Q: What are the target and the starting design?

A: The target is a flavin reductase like domain-containing protein from unclassified Elusimicrobiota, possibly just one domain of it, and the binder is an 86-residue minibinder. Every structure and outcome here is predicted by computation, and none is measured.

Target: MKYCDNFEKLCEALEGAGAFLVVEDRIGRVNAMTIGWAQAGVIWGQPIMTVLVRPSRHTHALLENATHFSVCVPRRGELKKELAFCGSKSGRDYDKIRACALTLKEGVEKKLKYLAGCELVYQCELSGKTELKRETLAPADLAKYYPGHDAPHTLYFGKILKAEKFQ

Starting design: RSLMDEAFDMADDFGLGEDEDVRRVLADELGLDLDGNPSSSSSASSSSSAAIAAAIAERLSKLKGVDPDRIPNIARKFERIIERHQ

The two are predicted to dock like this:
């Protein structure tokens, strides 16, 4: 599929139970984290998947030593408990892929893994990142999403190498 | 179909329908016991659907099992459910 095909399904998942962000680090550790904040579009003249990750999450540390990631979108109504688990538990404390009996598949590049059994899979190469700055956020959003002095999300930009719809 | 049934179905859409802490928050803020019956304490807010949804969101934000990034979407959907039942 083209990266823009089925965009409504990605948006529905992000507005609901979420999607999986899958990251493999330099030494082959793989983690799945549930995300609800992402976007896809054109940056640097090419299709980019942008995912947002809080600095407190284990996956944030993994992305420091990663070259790729995937976004894996379950079919509507599927993997709800697994999404809740991967969204609330730290990969620091759990092997979440094993705990949820998720099946890893090899992607189109080294250090790129994705999950079997998802409807949409976006395989991405990391191309940059930036931190949201508290002073540039609207005050209502800052108060709502980053109370106290919580560090805002980091944006990770990924070149979409392959977008697939299964079944 | 009852308000509690719709609320639990909505929580289930976010993978939270079986979370006991989430179910307690929903029951409390909707003025119901965990079986969906009116609470004898009558703790239900007489507030608007928006105020009830905001209270749910505030309490959910304090739970370890709930991703804070999805709470606004959850709150918006609960507001609509509550509004239909008022």
């Amino acid at each position: 599929m083209k990266y823009c095909d089925n965009f409504e399904k990605l948006c529905e998942a992000l507005e609901g139970a979420g999607a999986f962000l899958v990251v493999e680090d330099r030494i082959g550790r793989v983690n799945a984290m549930t995300i609800g904040w992402a976007q896809a579009g054109v940056i640097w003249g090419q299709p980019i998947m942008t995912v947002l990750v809080r600095p407190s999450r284990h996956t944030h540390a993994l992305l420091e030593n990663a070259t790729h990631f995937s976004v894996c979108v379950p079919r509507r109504g599927e993997l709800k408990k697994e999404l809740a688990f991967c969204g609330s538990k730290s990969g620091r404390d759990y092997d979440k892929i094993r705990a949820c009996a998720l099946t890893l598949k090899e992607g189109v590049e080294k250090k790129l893994k994705y999950l079997a059994g998802c409807e949409l899979v976006y395989q991405c190469e990391l191309s940059g990142k930036t931190e949201l700055k508290r002073e540039t956020l609207a005050p209502a959003d800052l108060a709502k999403y980053y109370p106290g002095h919580d560090a805002p999300h980091t944006l990770y930009f990924g070149k979409i190498l392959k977008a697939e719809k299964f079944q | 179909r009852s308000l509690m049934d719709e609320a639990f179905d909505m929580a289930d859409d976010f993978g939270l329908g079986e979370d006991e802490d989430v179910r307690r928050v929903l029951a409390d803020e909707l003025g119901l016991d965990l079986d969906g019956n009116p609470s004898s304490s009558s703790s239900a807010s007489s507030s608007s659907s928006a105020a009830i949804a905001a209270a749910i969101a505030e309490r959910l934000s304090k739970l370890k099992g709930v991703d804070p990034d999805r709470i606004p979407n959850i709150a918006r959907k609960f507001e609509r459910i509550i509004e239909r039942h008022q």

Q: How does the binder sit?

A: In its first helix, Asp12 and Asp13 form salt bridges with the target's Lys80, and Phe14 rests against the target's Gly16. In its fourth helix, Asp69 reaches the target's Trp37, Arg54 and His153, while Arg70, Pro72 and Asn73 meet the target's Ala17, Tyr145 and Glu15, respectively. This design is the initial reference, and a mutant replaces the reference only by scoring above it.

Q: What happens on changing the binder's aspartate 69 to asparagine?

A: Asp69 lies against the target's Trp37 and hydrogen-bonds to it through the backbone, with a salt bridge to Arg54 and a hydrogen bond to His153. Predicted affinity is much lower for the mutant, which cannot be placed reliably on the target. Asparagine keeps the size but drops the charge, so the pairing with Arg54 probably matters.

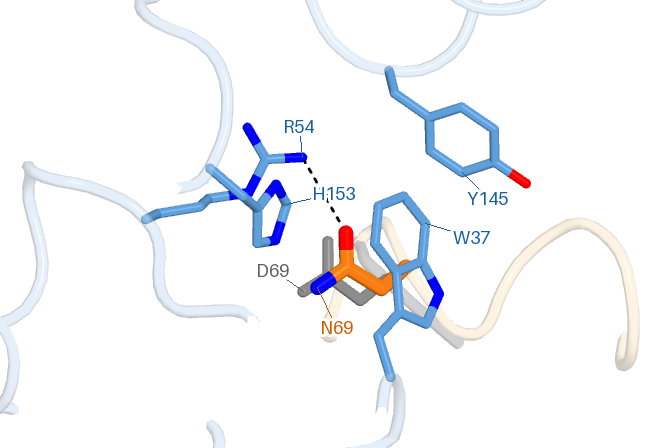
Aspartate 69 to asparagine beside the target's Trp37, Arg54, Tyr145 and His153, with the old side chain gray, the new one orange and target residues blue. Only one of the repeated predictions is pictured each time, with dashes for its possible hydrogen bonds; the discussion ignores those that don't recur across predictions.

Q: And asparagine 73 to histidine?

A: Asn73, in the fourth helix, touches the target's Glu15 and hydrogen-bonds to its backbone. The mutation is predicted to be tolerated, with no real gain, so the reference stays. Histidine makes the same contacts, suggesting that either polar side chain can serve this backbone site. Elsewhere, the binder's Asp13 trades its bridge to Lys80 for a backbone hydrogen bond with Ala17.

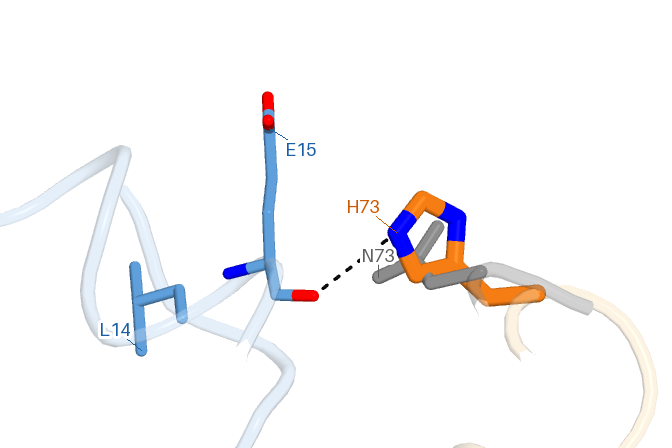
Asparagine 73 to histidine, with the target's Leu14 and Glu15.

Q: What about glycine 65 to aspartate?

A: Gly65 sits in the loop before the fourth helix and only grazes the target's Ser88. This mutant scores far above the reference and replaces it. Asp65 makes a backbone hydrogen bond to Ser88 and a salt bridge with the target's Lys89. The binder's Asp67 settles against Gly87 and its Arg70 against Ile35, although the Asp13 bridge to Lys80 and the Arg70 hydrogen bond to Ala17 disappear. An acid plausibly suits this positively charged edge, and replacing a flexible glycine may also steady the loop.

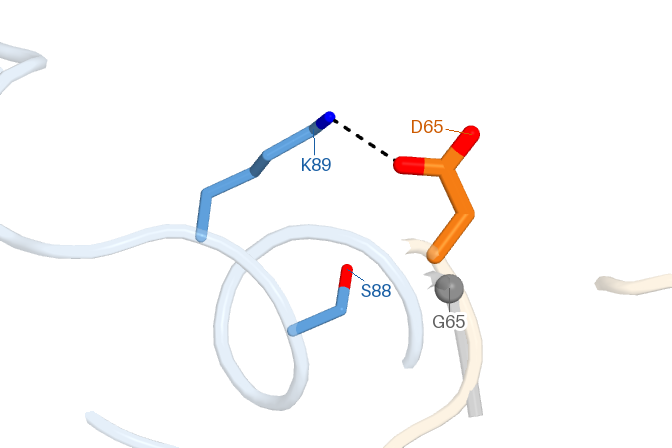
Glycine 65 to aspartate, with the target's Ser88 and Lys89.

Q: With Asp65 in place, how does glycine 15 to glutamine fare?

A: Gly15, just past the binder's first helix, brushes the target's Lys80, Lys81 and Ala84. The change is computed to be strongly unfavorable. Glutamine does lie against Lys81 and Ala84, but the binder loses its bridges from Asp12 to Lys80 and Asp65 to Lys89, along with a contact the reference has between Phe14 and Ala17. Other contacts form without compensating. The side chain may push the binder out of position, or the turn may need glycine's backbone freedom.

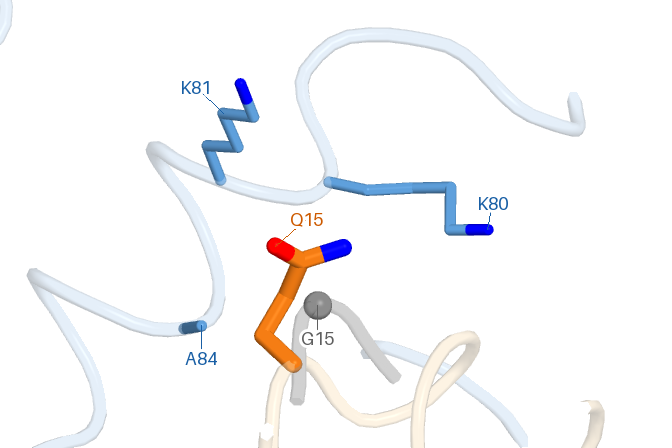
Glycine 15 to glutamine, with the target's Lys80, Lys81 and Ala84.

Q: What does aspartate 12 to valine do?

A: The binder's Asp12 forms a salt bridge with the target's Lys80. Predicted affinity is far lower with valine, which finds no lasting contact. The binder's Asp13 takes over Lys80 and its Asp67 pairs with Arg57, but Phe14 leaves Ala17 and Asp65 lets go of Lys89. Since Lys80 still has a partner, the cost may come from this wider rearrangement more than from the missing charge.

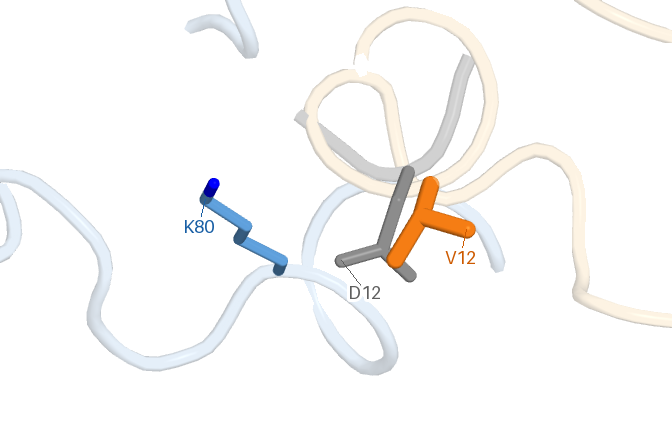
Aspartate 12 to valine, with the target's Lys80.

Q: How about aspartate 69 to tryptophan?

A: The binder's Asp69 still engages the target's Trp37, Arg54 and His153. Tryptophan is predicted to be severely damaging, and no dependable binding position emerges. The large ring cannot form the salt bridge and may crowd the site, though the asparagine result suggests that losing the charge is enough.

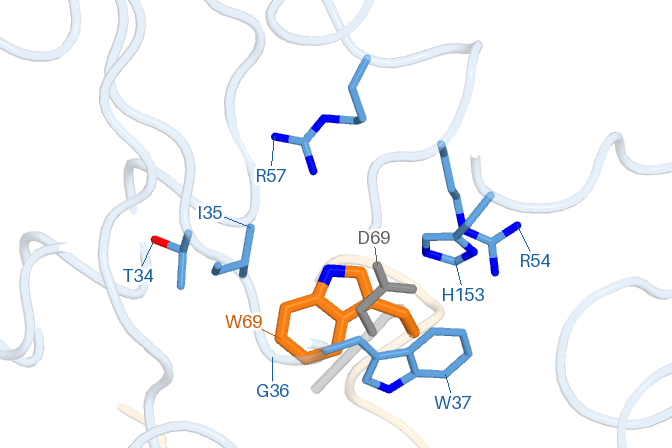
Aspartate 69 to tryptophan, with the target's Thr34, Ile35, Gly36, Trp37, Arg54, Arg57 and His153.

Q: And valine 66 to methionine?

A: Val66, in the binder's loop, makes slight contact with the target's Ser88. The mutant scores below the reference. Methionine only skims Gly87, Ser88 and Lys89. The binder's Asp65 exchanges its salt bridge for other contacts with Lys89 and Ser90, while Asp67 leaves Gly87 and Arg70 leaves Ile35. The longer side chain seems to disturb the loop without finding a pocket.

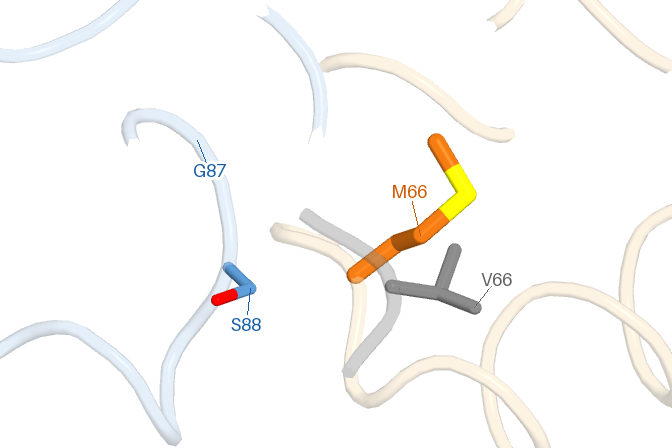
Valine 66 to methionine, with the target's Gly87 and Ser88.

Q: What comes of arginine 70 to alanine?

A: The binder's Arg70 lies against the target's Ala17 and Ile35. Predicted affinity is essentially unchanged, and the reference stands. Alanine has no consistent contact with the target, so arginine apparently contributes little on balance. Its contacts may be offset by the cost of holding a charge against nonpolar residues.

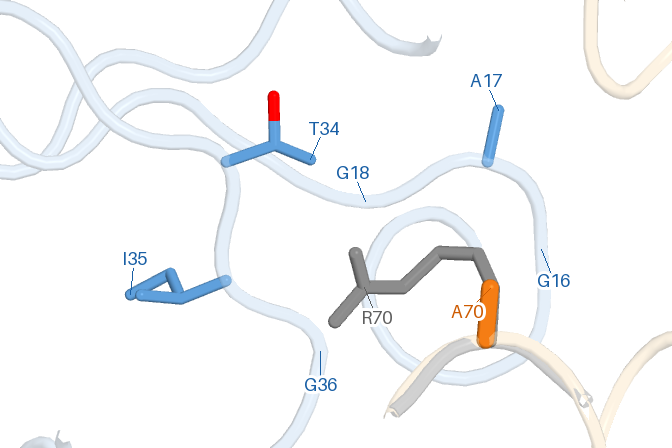
Arginine 70 to alanine, with the target's Gly16, Ala17, Gly18, Thr34, Ile35 and Gly36.

Q: And arginine 70 to lysine?

A: The starting point is again Arg70 against the target's Ala17 and Ile35. Lysine is computed to be unfavorable, even though it hydrogen-bonds to the backbone of Leu14 and Gly16 and touches Gly16 and Ala17. Those bonds may not repay the cost of taking its compact charge out of water. Extra hydrogen bonds do not guarantee a better prediction.

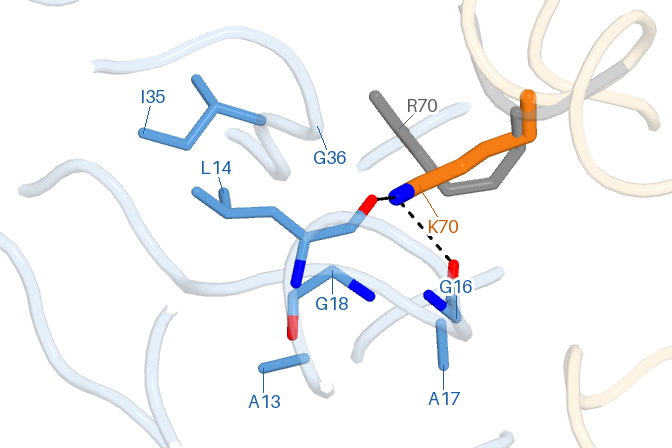
Arginine 70 to lysine, with the target's Ala13, Leu14, Gly16, Ala17, Gly18, Ile35 and Gly36.

Q: What about proline 68 to alanine?

A: Pro68, at the start of the binder's fourth helix, is only just in contact with the target's Arg54. The mutant scores far below the reference. Alanine touches Arg54 just as lightly, so the direct contact does not explain this. Elsewhere, some contacts form, but those from the binder's Phe14 to Ala17, Asp67 to Gly87 and the Asp65 bridge to Lys89 are lost. Proline's rigid ring probably helps set the geometry between the loop and Asp69.

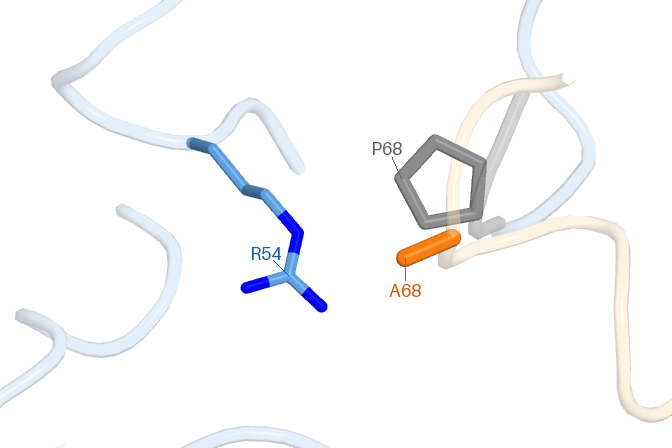
Proline 68 to alanine, with the target's Arg54.

Q: How does arginine 70 to leucine compare?

A: The reference still has Arg70 resting on the target's Ala17 and Ile35. Leucine is predicted to be advantageous, and this mutant becomes the reference, keeping Asp65. Leu70 retains only the Ala17 contact. The likely reading is that this spot prefers nonpolar bulk: leucine covers it without burying a charge, as arginine and lysine would, while alanine is too short to reach.

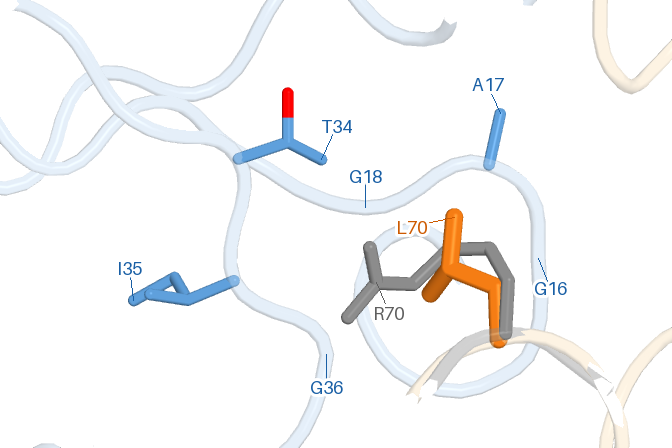
Arginine 70 to leucine, with the target's Gly16, Ala17, Gly18, Thr34, Ile35 and Gly36.

Q: On that reference, what does aspartate 69 to methionine do?

A: The binder's Asp69 touches and hydrogen-bonds to the target's Trp37 and His153, and bridges to Arg54. With methionine, predicted affinity is much lower and the binder's placement is uncertain. An amide, an aromatic ring and a flexible nonpolar chain all fare alike here, which points to a need for negative charge beside Arg54.

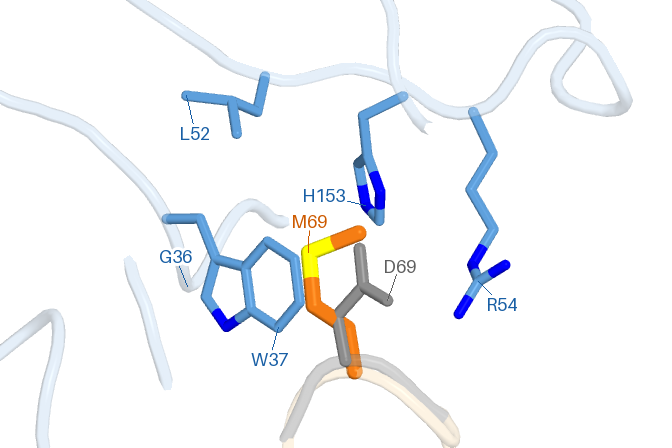
Aspartate 69 to methionine, with the target's Gly36, Trp37, Leu52, Arg54 and His153.

Q: And valine 66 to threonine?

A: The binder's Val66 grazes the target's Ser88. Threonine scores about level with the reference and is not kept. It lightly touches Gly87 and Lys89, and the binder's Asp67 gains a bridge to Arg57 as Asp65 loses its bridge to Lys89 and Leu70 slips off Ala17. Threonine shares valine's small, branched shape and methionine does not, so shape may count for more than polarity here.

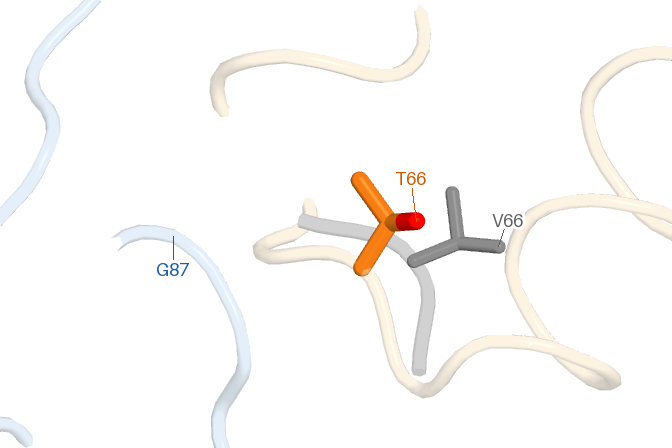
Valine 66 to threonine, with the target's Gly87.

Q: What happens with arginine 76 to asparagine?

A: Arg76, farther along the binder's fourth helix, hydrogen-bonds to the backbone of the target's Glu15. The mutation is computed to be neutral, leaving the reference in place. The shorter asparagine keeps no stable contact, so that bond seems dispensable, perhaps because water can easily replace it.

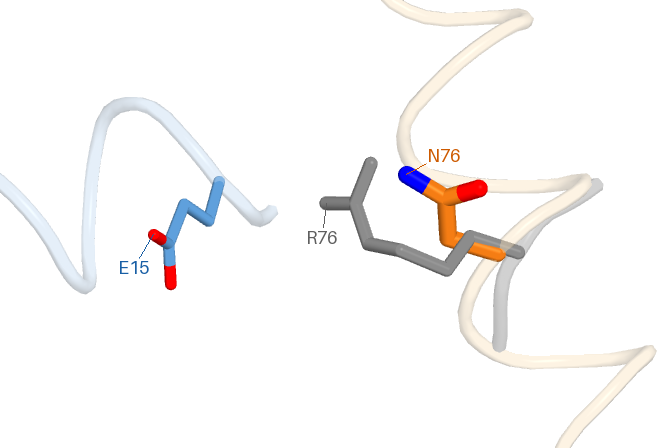
Arginine 76 to asparagine, with the target's Glu15.

Q: What about lysine 64 to leucine?

A: Lys64, in the binder's loop, has only a glancing contact with the target's Ser88. Leucine is predicted to be tolerated but brings no gain, so it is not carried forward. It stays just as marginal, which probably explains the indifference. The binder's Asp65 swaps its salt bridge for hydrogen bonds to the Lys89 backbone, Glu18 meets the target's Lys81, and Leu70 loses Ala17.

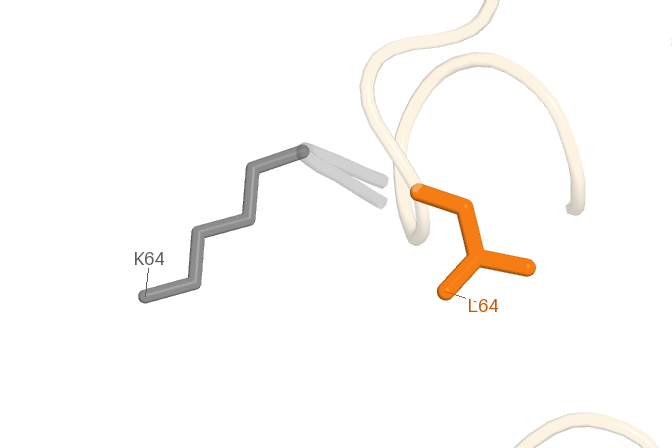
Lysine 64 to leucine, with the old binder laid onto the new pose and no target residue close enough to be drawn.

Q: What does aspartate 12 to valine do now that the reference has Leu70?

A: As before, the binder's Asp12 bridges to the target's Lys80. This time predicted affinity hardly moves, and the reference stays. Valine just brushes Lys80, Asp13 again takes over that bridge, and the Asp65 bridge to Lys89 again goes, but Phe14 keeps its contact with Ala17. Leu70 may help the binder hold its position, though that is uncertain. A mutation's predicted effect can depend on the rest of the design.

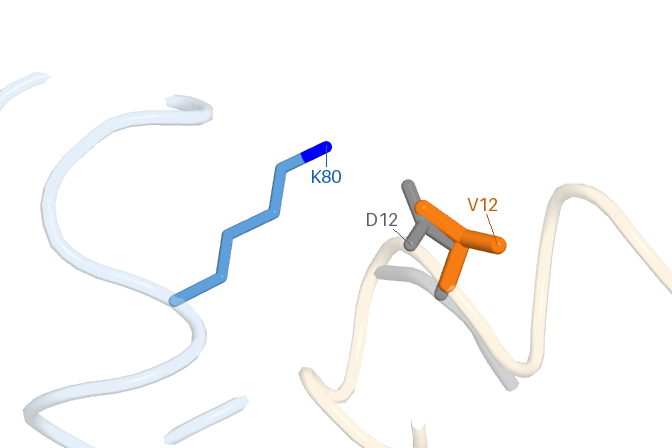
Aspartate 12 to valine in the Leu70 design, with the target's Lys80.

Q: And phenylalanine 14 to proline?

A: Phe14, at the end of the binder's first helix, covers the target's Gly16 and Ala17. Proline is predicted to be highly damaging, and the model gives no trustworthy arrangement of the complex. It removes the aromatic surface and may also distort the helix, and this mutant cannot separate the two effects.

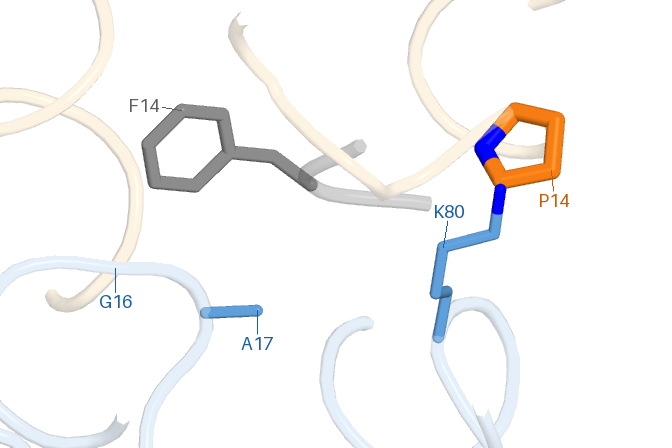
Phenylalanine 14 to proline, with the mutant laid onto the earlier design's pose beside the target's Gly16, Ala17 and Lys80.

Q: Which design comes out best overall?

A: The one carrying glycine 65 to aspartate and arginine 70 to leucine. It scores far above the start, and its interface is predicted with confidence.

Final design: RSLMDEAFDMADDFGLGEDEDVRRVLADELGLDLDGNPSSSSSASSSSSAAIAAAIAERLSKLKDVDPDLIPNIARKFERIIERHQ

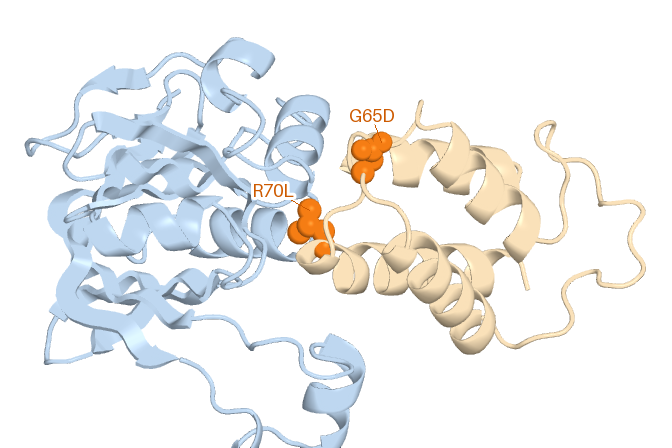
The whole final complex, with the target pale blue, the binder pale orange and the side chains that differ from the start as orange spheres.

Q: What does this target want from a binder?

A: The predictions favor Asp69 among the target's Trp37, Arg54 and His153, and an aspartate at binder position 65 beside Ser88 and Lys89, although that particular salt bridge can give way to other contacts. They favor nonpolar cover for the target's Gly16 and Ala17 from the binder's Phe14 and Leu70. Gly15, Pro68 and a small branched residue at 66 appear to preserve the binder's shape.

There is more freedom at binder positions 64 and 76, and either asparagine or histidine serves at 73. An acid facing the target's Lys80 is the safer choice, since removing Asp12 is tolerated in only one setting. The predictions argue against an uncharged residue at 69, lysine at 70, proline at 14, a long side chain at 15 or 66, and giving up the proline at 68.